The target is MORN repeat-containing protein 2, from Bilateria.

Target sequence: MPGEKHEKKKEKATPEENSGCPLAPVVFMFPNGDRYEGESIVVDGDSVERSGIGTHITSTGIIYQGSWDKDRMNGKGKLEHPSGASYEGDFLNNMFHGQGKYTWPDGSFYEGQFVENRLEGEGTYTDTEGQVWFGTFHYKTAPGLKFKLSMD

Starting minibinder sequence: MSNKNLTFAEKLEEVANAEKRYPLESMRNDLSYVDVEKGILILIDKNGELAGIAEIPLTPANKAMLEELKKKLEARQ

This is the structural model for those sequences.
């Protein structure tokens, strides 16, 4: 086992070299009117990036609340658009990726697997009338999609 | 508000275009200046233009971090 000869003190010990310097929650104001409130780090002593839990609000009203890593949406989060569209679930490198729920402005929604911003894999789609469809979804289609019977 | 009912195919396309639909500005830029007393960081882009301003609460721990960050920044320049 390639031991990680690190043994750390604690007490907010200084970060290891090249791993970044954590900043306590910041309020960051962008020139374009965006705003970020949350955790961040300084990497290499001179670059700042979002890292940890935080909220980004764009000047146009888009809101992301959740986890960040390497200045990208990574981990669990919720992304809302002023049109009423939203996504809640797993993110990988700013993309919907993993298990999640996307809601369209008309109130219909998909719950299931995402790969790189695409519905890909098992899931369910609920239309505007509340009808539920399930099966395997693909980017442009859902071949083999079946209506899910309700016992009401 | 949408006056248009999207087809299922259009709904899939909307999701696939998420990068364009949800453009969040990157915060990753170079630290230019640290004001320890005010808890302010100024960031610049690669062209030397303002990329943003951070405010950090002035707790004793944060102030110590800001002092250390300021020293590292001055040593690099």
């Amino acid at each position: 086992m390639p031991g990680e000869k690190h043994e750390k003190k604690k007490e907010k010990a200084t970060p290891e070299e090249n791993s970044g310097c954590p900043l306590a929650p910041v309020v960051f104001m962008f020139p374009n009117g965006d705003r970020y409130e949350g955790e961040s780090i300084v990497v290499d002593g001179d670059s700042v990036e979002r890292s940890g839990i935080g909220t980004h609000i764009t000047s146009t009203g888009i809101i992301y609340q959740g986890s960040w890593d390497k200045d990208r949406m990574n981990g669990k989060g919720k992304l809302e658009h002023p049109s009423g569209a939203s996504y809640e679930g797993d993110f990988l490198n700013n993309m919907f990726h993993g298990q999640g729920k996307y809601t369209w402005p008309d109130g219909s929604f998909y719950e299931g697997q995402f790969v790189e911003n695409r519905l890909e894999g098992e899931g369910t789609y609920t239309d505007t009338e509340g009808q539920v469809w399930f099966g395997t979804f693909h980017y442009k289609t859902a071949p083999g999609l079946k209506f899910k019977l309700s016992m009401d | 508000m949408s006056n248009k009912n999207l087809t299922f195919a259009e709904k899939l396309e909307e999701v696939a275009n998420a990068e364009k639909r949800y453009p969040l500005e990157s915060m990753r830029n170079d630290l230019s200046y640290v004001d320890v007393e005010k808890g302010i960081l100024i960031l610049i882009d690669k062209n030397g233009e303002l990329a943003g301003i951070a405010e950090i609460p002035l707790t004793p721990a944060n102030k110590a971090m800001l002092e250390e960050l300021k020293k590292k920044l001055e040593a690099r320049q």

All structures and outcomes reported here were predicted computationally, and none was measured.

## Mutant 1: E13W/E25I/R28K

In the starting binder, Glu13 hydrogen-bonded to target Tyr139 and formed a salt bridge with Lys140. Binder Glu25 contacted target Phe30 and Arg50, and binder Arg28 contacted target Glu49 and Asp71. The mutant was predicted to bind much more weakly. Ile25 and Lys28 kept the main interactions, whereas Trp13 only grazed Tyr139, so the lost polar contacts at position 13 may have contributed.

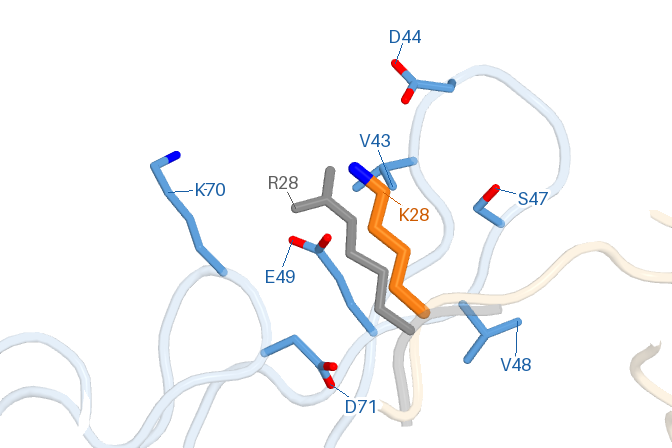
R28K near target Glu49 and Asp71, with the old side chain gray, the new one orange and target residues blue. Each close-up shows one of several predicted models, with close polar atoms joined by dashes; the text counts only contacts that most of the models share.

## Mutant 2: L12K/E13Q/R76Y

Binder Leu12 packed against target Leu119 and Tyr139 to Thr141, beside the Glu13 salt bridge. Arg76, in the binder's second helix, contacted target Asp44 and Asp46. The predicted effect was strongly negative, and no reliable pose emerged. Adding a positive charge near Lys140 while removing a negative one may have been unfavorable.

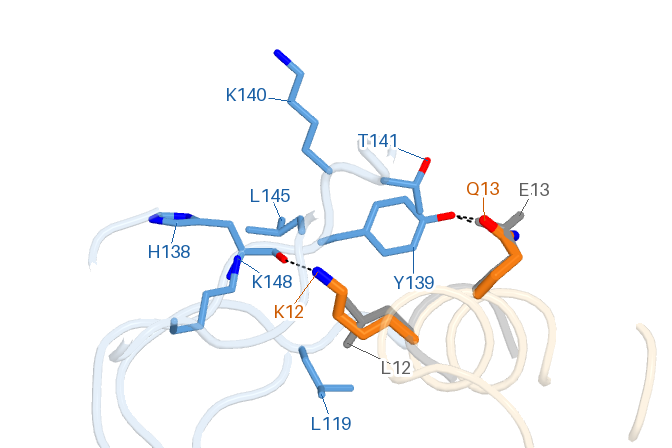
L12K and E13Q near target Leu119, Tyr139 and Lys140.

## Mutant 3: V15W/R28N/M65W

Val15, in the binder's first helix, sat among target Phe96, Tyr102, Trp104, Phe114 and Leu119. Binder Arg28 paired with target Glu49, and binder Met65 touched target Pro22 and Leu23. These mutations were expected to reduce affinity sharply. The complex could not be modelled confidently, perhaps because tryptophan overfilled the pocket around position 15.

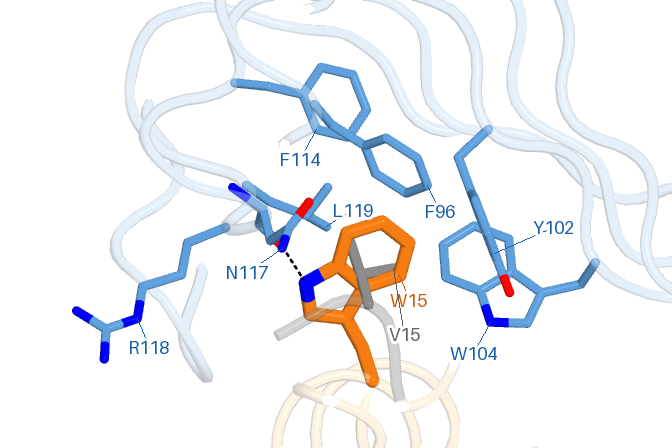
V15W amid target Phe96, Tyr102, Trp104 and Leu119.

## Mutant 4: V15N/L43M/I53F

Besides Val15 in its aromatic pocket, this mutant altered binder Leu43, which packed against target Phe28 and Val48, and binder Ile53, whose backbone paired with target Met29. It underperformed severely in silico and gave no dependable pose. Burying a polar asparagine in a hydrophobic pocket could have been costly, although the other mutations may have shared responsibility.

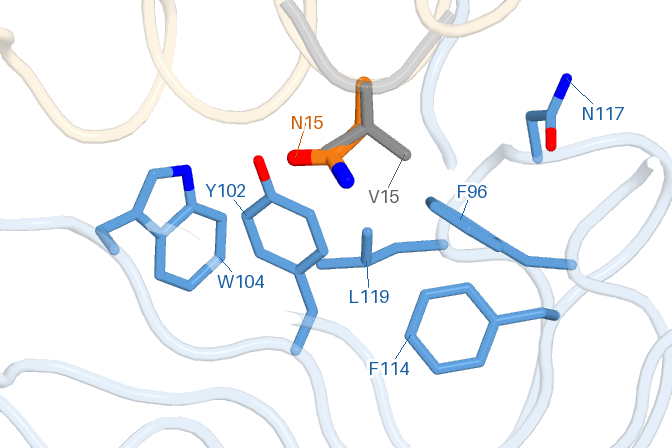
V15N amid target Phe96, Tyr102, Trp104 and Phe114.

## Mutant 5: F8Y/R21Y

Binder Phe8 rested on target Tyr125, Phe137 and Ala142, while binder Arg21 lay against target His81 and hydrogen-bonded to Ser83. The pair was predicted to be harmless but offered no gain, and was not retained. Tyr8 kept only Tyr125, whereas Tyr21 preserved the arginine's contacts and added Ala85, so losses and gains may have cancelled.

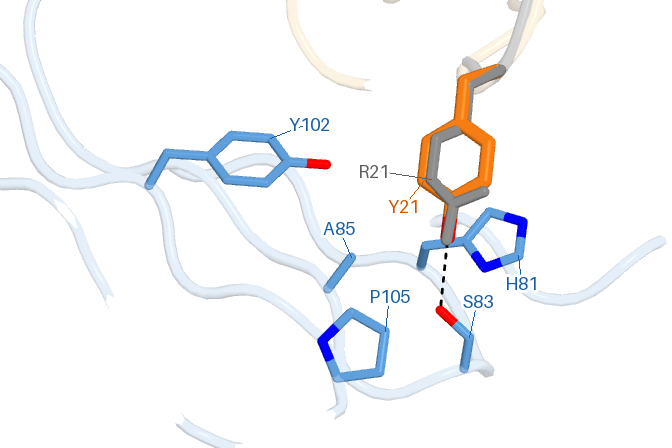
R21Y near target His81, Ser83 and Ala85.

## Mutant 6: L24D/I53A

Leu24, in a binder loop, packed against target His56, Thr58 and Trp68, and binder Ile53 paired with the backbone of target Met29. Much weaker binding was predicted. Ala53 kept the backbone bond, but Asp24 found no stable partner, and the first helix lost contacts with target Phe114 and Asn117. A carboxylate probably suited leucine's largely aromatic site poorly.

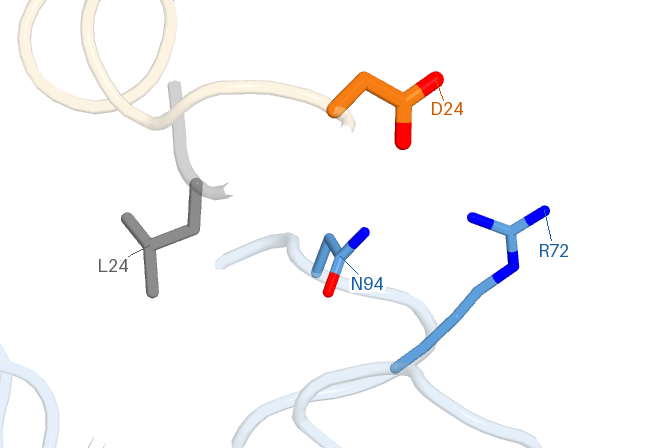
L24D, with the old binder overlaid on the new pose, near target Arg72 and Asn94.

## Mutant 7: E14R/R21M

Binder Glu14 and Arg21 hydrogen-bonded to target Tyr102 and Ser83, respectively. Replacing them was predicted to be harmful. Arg14 merely brushed target Pro105, and Met21 kept only the packing against His81. Both hydrogen bonds disappeared, as did a backbone bond from binder Ala16 to target Asn117, which together might explain the decline.

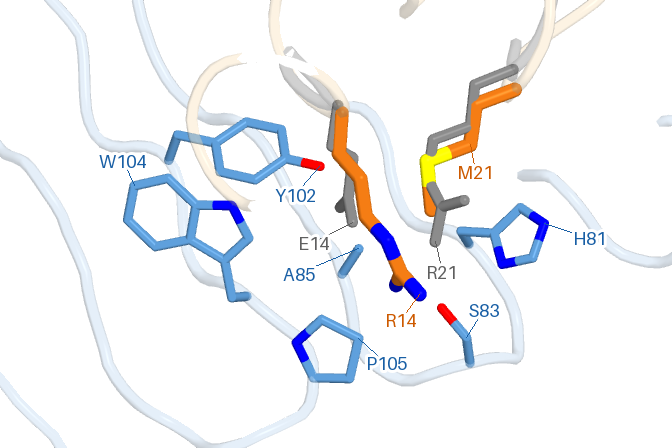
R21M and E14R near target His81, Ser83, Tyr102 and Pro105.

## Mutant 8: L12M/E13V/E14P

In the binder's first helix, Leu12 and Glu13 contacted the target segment around Tyr139, and Glu14 bonded to target Tyr102. The predicted effect was strongly negative, with no trustworthy pose. Proline lacks the backbone amide hydrogen that a helix needs and may have distorted this one.

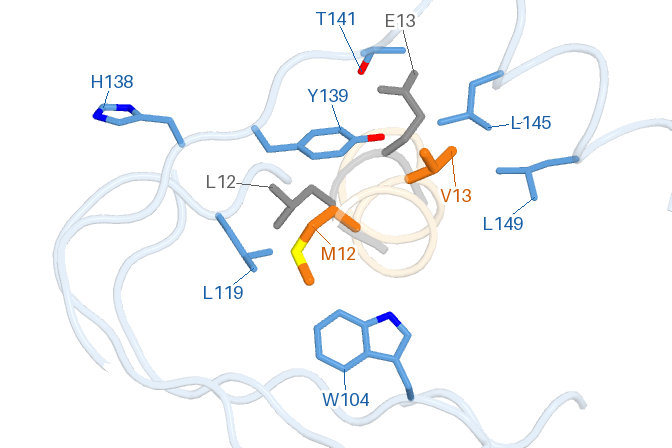
L12M and E13V near target Leu119, Tyr139 and Thr141.

## Mutant 9: K11E/L12M/E13Y

Binder Lys11 formed a salt bridge with target Asp106, hydrogen-bonded to Ser108 and Tyr125, and engaged Trp104. Its neighbors Leu12 and Glu13 both touched target Tyr139. A large reduction in affinity was expected, and the binder could not be placed with confidence. Reversing the charge beside Asp106 was a plausible cause, though it was not tested alone.

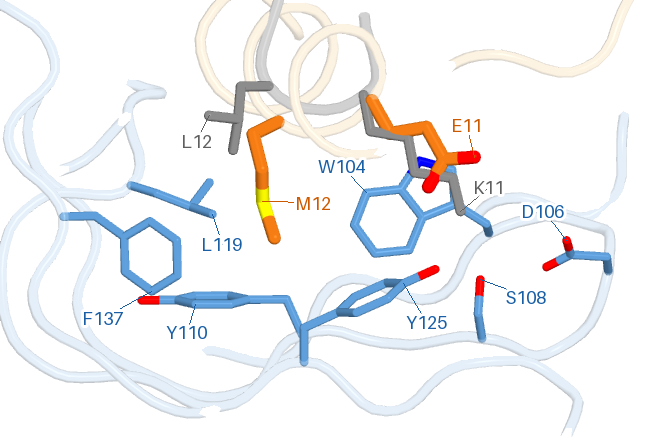
L12M and K11E near target Trp104, Asp106, Leu119 and Tyr125.

## Mutant 10: L12Q/V36P

Binder Leu12 packed against target Leu119 and Tyr139 to Thr141, while Val36, in a binder loop, made no steady target contact. The mutant outperformed the starting design in silico and became the best design so far. Gln12 touched only Tyr139, binder Phe8 shifted from target Ala142 to Leu119, and Pro36 stayed off the interface. These contacts did not explain the gain, although proline might have stiffened the loop.

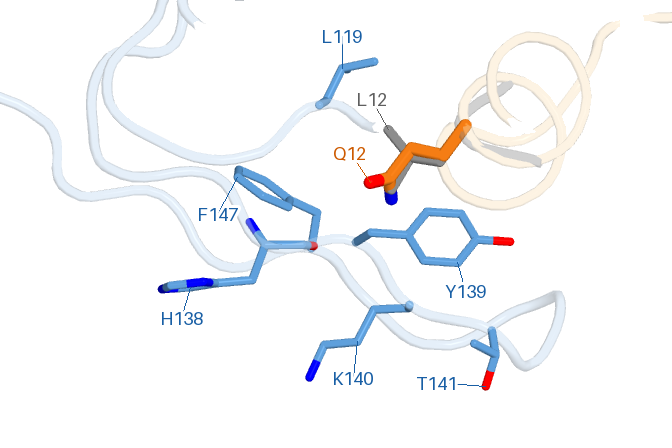
L12Q near target Leu119, Tyr139 and Lys140.

## Mutant 11: E25P/N29G

In the design carrying L12Q/V36P, Glu25 packed against target Phe30, and its backbone bonded to Asp34 and Arg50. Binder Asn29 paired with the backbone of target Val48. The mutant was predicted to bind more weakly. Pro25 gained packing against Asp34 and His56 but lost the Asp34 hydrogen bond, while Gly29 lost the Val48 bond. Binder Arg28 and Asp30 also lost hydrogen bonds, suggesting a looser loop.

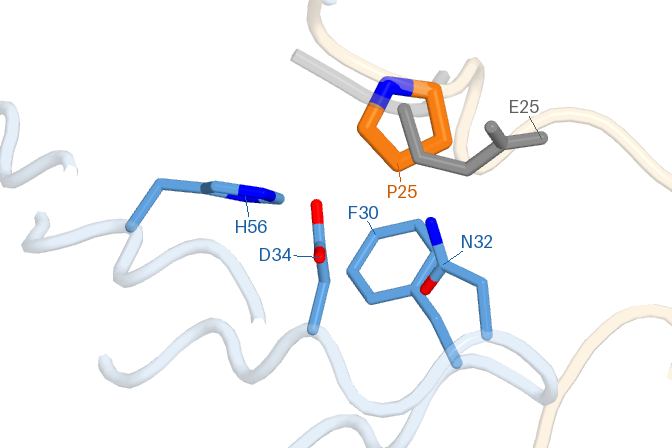
E25P near target Phe30, Asp34 and His56.

## Mutant 12: T7S/L43F/N62G

Binder Thr7 had no stable target contact, Leu43 packed against target Phe28 and Val48, and Asn62 grazed target Ala24. The combination was expected to reduce affinity. Ser7 and Gly62 made no steady contacts. Phe43 kept the leucine's partners, but binder residues 28 to 30 lost hydrogen bonds to the target, possibly displaced by the larger ring.

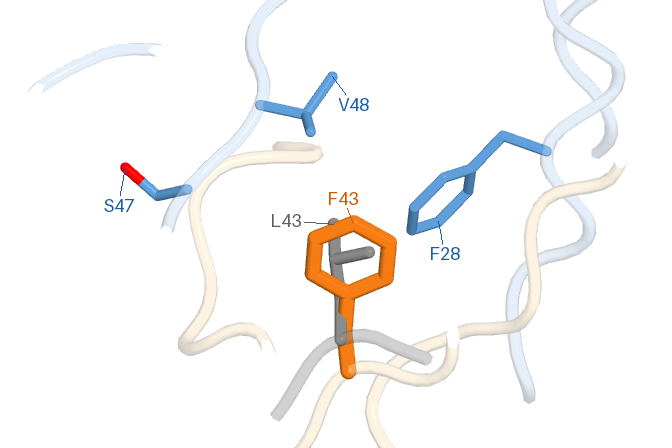
L43F near target Phe28, Ser47 and Val48.

## Mutant 13: E19D/R21L/E25P

Binder Glu19 lightly touched target Asn117, Arg21 engaged target His81 and Ser83, and Glu25 contacted target Phe30, Asp34 and Arg50. This set was predicted to be very harmful. Asp19 remained peripheral, Leu21 lost the Ser83 bond, and Pro25 again could not donate a backbone hydrogen bond to Asp34. The recurrence pointed to proline as a possible liability.

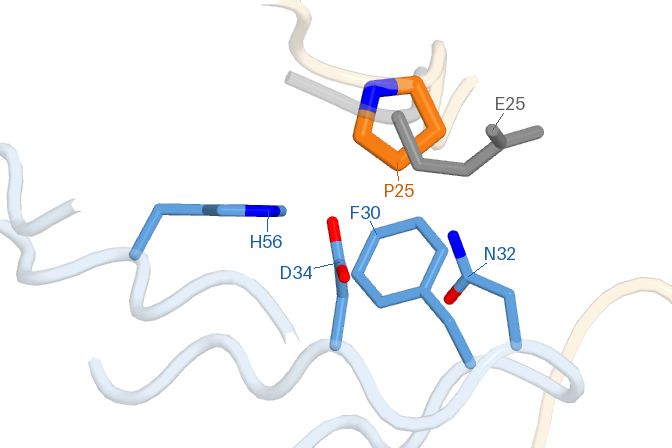
E25P beside target Phe30, Asn32, Asp34 and His56.

## Mutant 14: Q12Y/A54Q/N62M

Binder Gln12 rested on target Tyr139, Ala54 packed against target Phe28, and Asn62 lay at the edge of target Ala24. The mutant underperformed the best design so far by a wide margin in silico, yielding no credible pose. Every mutation added bulk, and crowding against Phe28 or Tyr139 was one possible explanation.

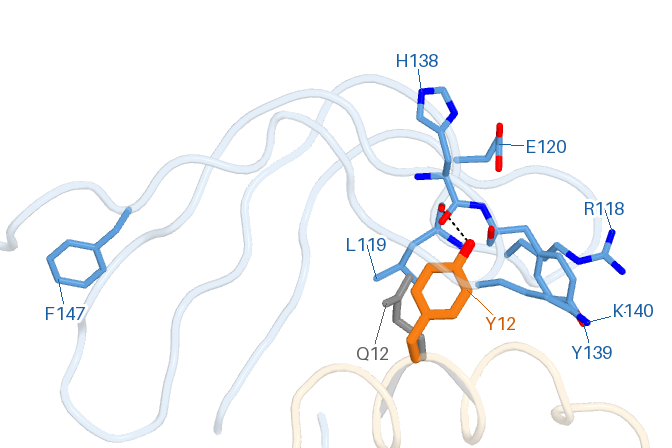
Q12Y near target Leu119, Tyr139 and Lys140.

## Mutant 15: N29G/A64K/E68I

Binder Asn29 paired with the backbone of target Val48, while Ala64 and Glu68, in the second helix, had no steady target contacts. The predicted effect was positive, and all three mutations were carried forward. Gly29 lost the Val48 bond, binder Arg28 lost its salt bridge to target Glu49, and Lys64 and Ile68 remained off the interface. Added packing by binder Glu25 on target Asp34, and by Met27 on Glu49 and Asp71, may have compensated. Since N29G also appeared in mutant 11, its own contribution was unclear.

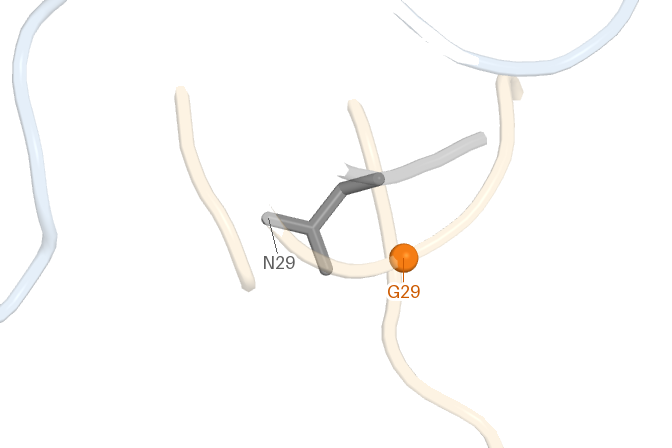
N29G, with no target residue close enough to be drawn.

## Mutant 16: R21L/D30R/E55L

Binder Arg21 contacted target His81 and Ser83, and binder Asp30 lay close to the like-charged target Asp46. Binder Glu55 paired with the backbone of target Val27 and packed against Met29. These mutations were expected to enhance affinity, and the mutant became the best design so far. Arg30 formed a salt bridge with Asp46, Leu55 kept the glutamate's contacts, and Leu21 only skimmed target Ile62 and His81. Turning repulsion into attraction was the likeliest benefit, though D30R was not isolated. The result also suggested that R21L alone did not account for mutant 13.

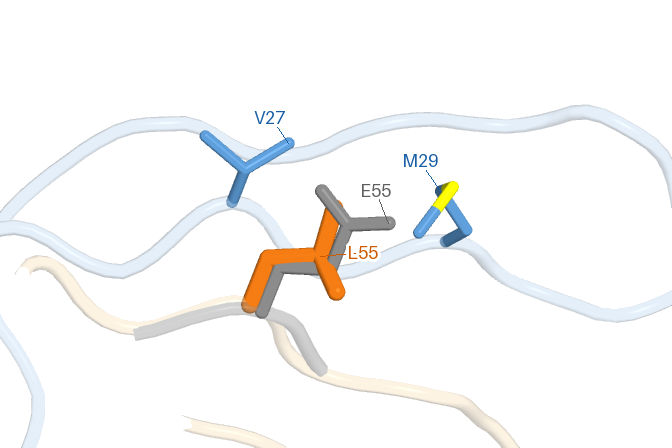
E55L beside target Val27 and Met29.

## Mutant 17: I53L/L55V/K72R

Binder Ile53 and Leu55 paired with the backbones of target Met29 and Val27, respectively, and both packed against Met29. Binder Lys72 grazed target Gly45. Predicted affinity was essentially unchanged, and the mutations were not kept. Val55 lost its Met29 packing and Arg72 remained peripheral, but the backbone pairing survived, which probably explained the tolerance.

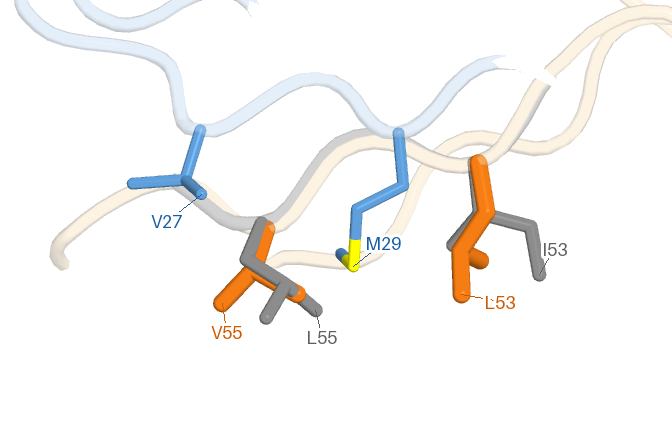
L55V and I53L beside target Val27 and Met29.

## Final design

Mutant 16 was the best overall, combining L12Q/R21L/N29G/D30R/V36P/E55L/A64K/E68I. It was predicted to bind much more tightly than the starting design, with a confidently modelled interface.

Final sequence: MSNKNLTFAEKQEEVANAEKLYPLESMRGRLSYVDPEKGILILIDKNGELAGIALIPLTPANKKMLEILKKKLEARQ

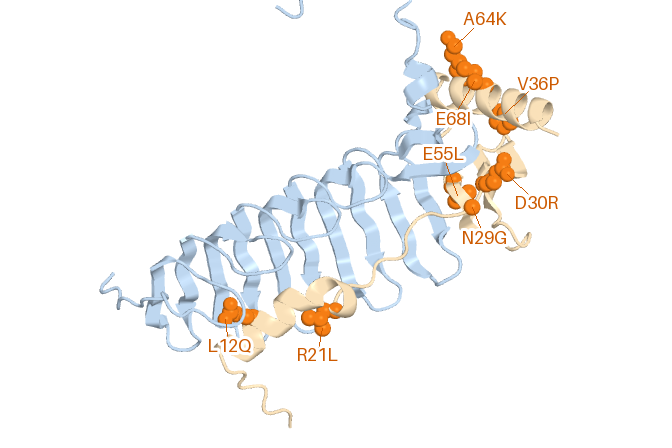
The final complex, with the target pale blue, the binder pale orange and side chains differing from the start shown as orange spheres.

Although no mutation was tested alone, the predictions favored a first helix anchored by an aromatic residue at position 8 near target Tyr125, a lysine at 11 facing Asp106, a hydrogen-bonding glutamate at 13 beside Tyr139, and a small hydrophobic residue at 15 among Phe96, Tyr102 and Trp104. In the following loop, they favored hydrophobic packing by Tyr22 near target His81, Leu24 near His56 and Met27 near Phe28 and Tyr36, with a backbone amide at 25 available to Asp34.

The preferred design also set positive charges at positions 30 and 76 against target Asp46, and Leu43 and a small Ala54 against target Phe28. Binder positions 53 and 55 paired through their backbones with target Met29 and Val27 and tolerated several aliphatic side chains, while position 21 appeared permissive.

The predictions disfavored combinations containing an acidic residue at 11 or 24, a bulky or polar residue at 15, proline at 14 or 25, a larger side chain at 43 or 54, or any tested replacement of Glu13.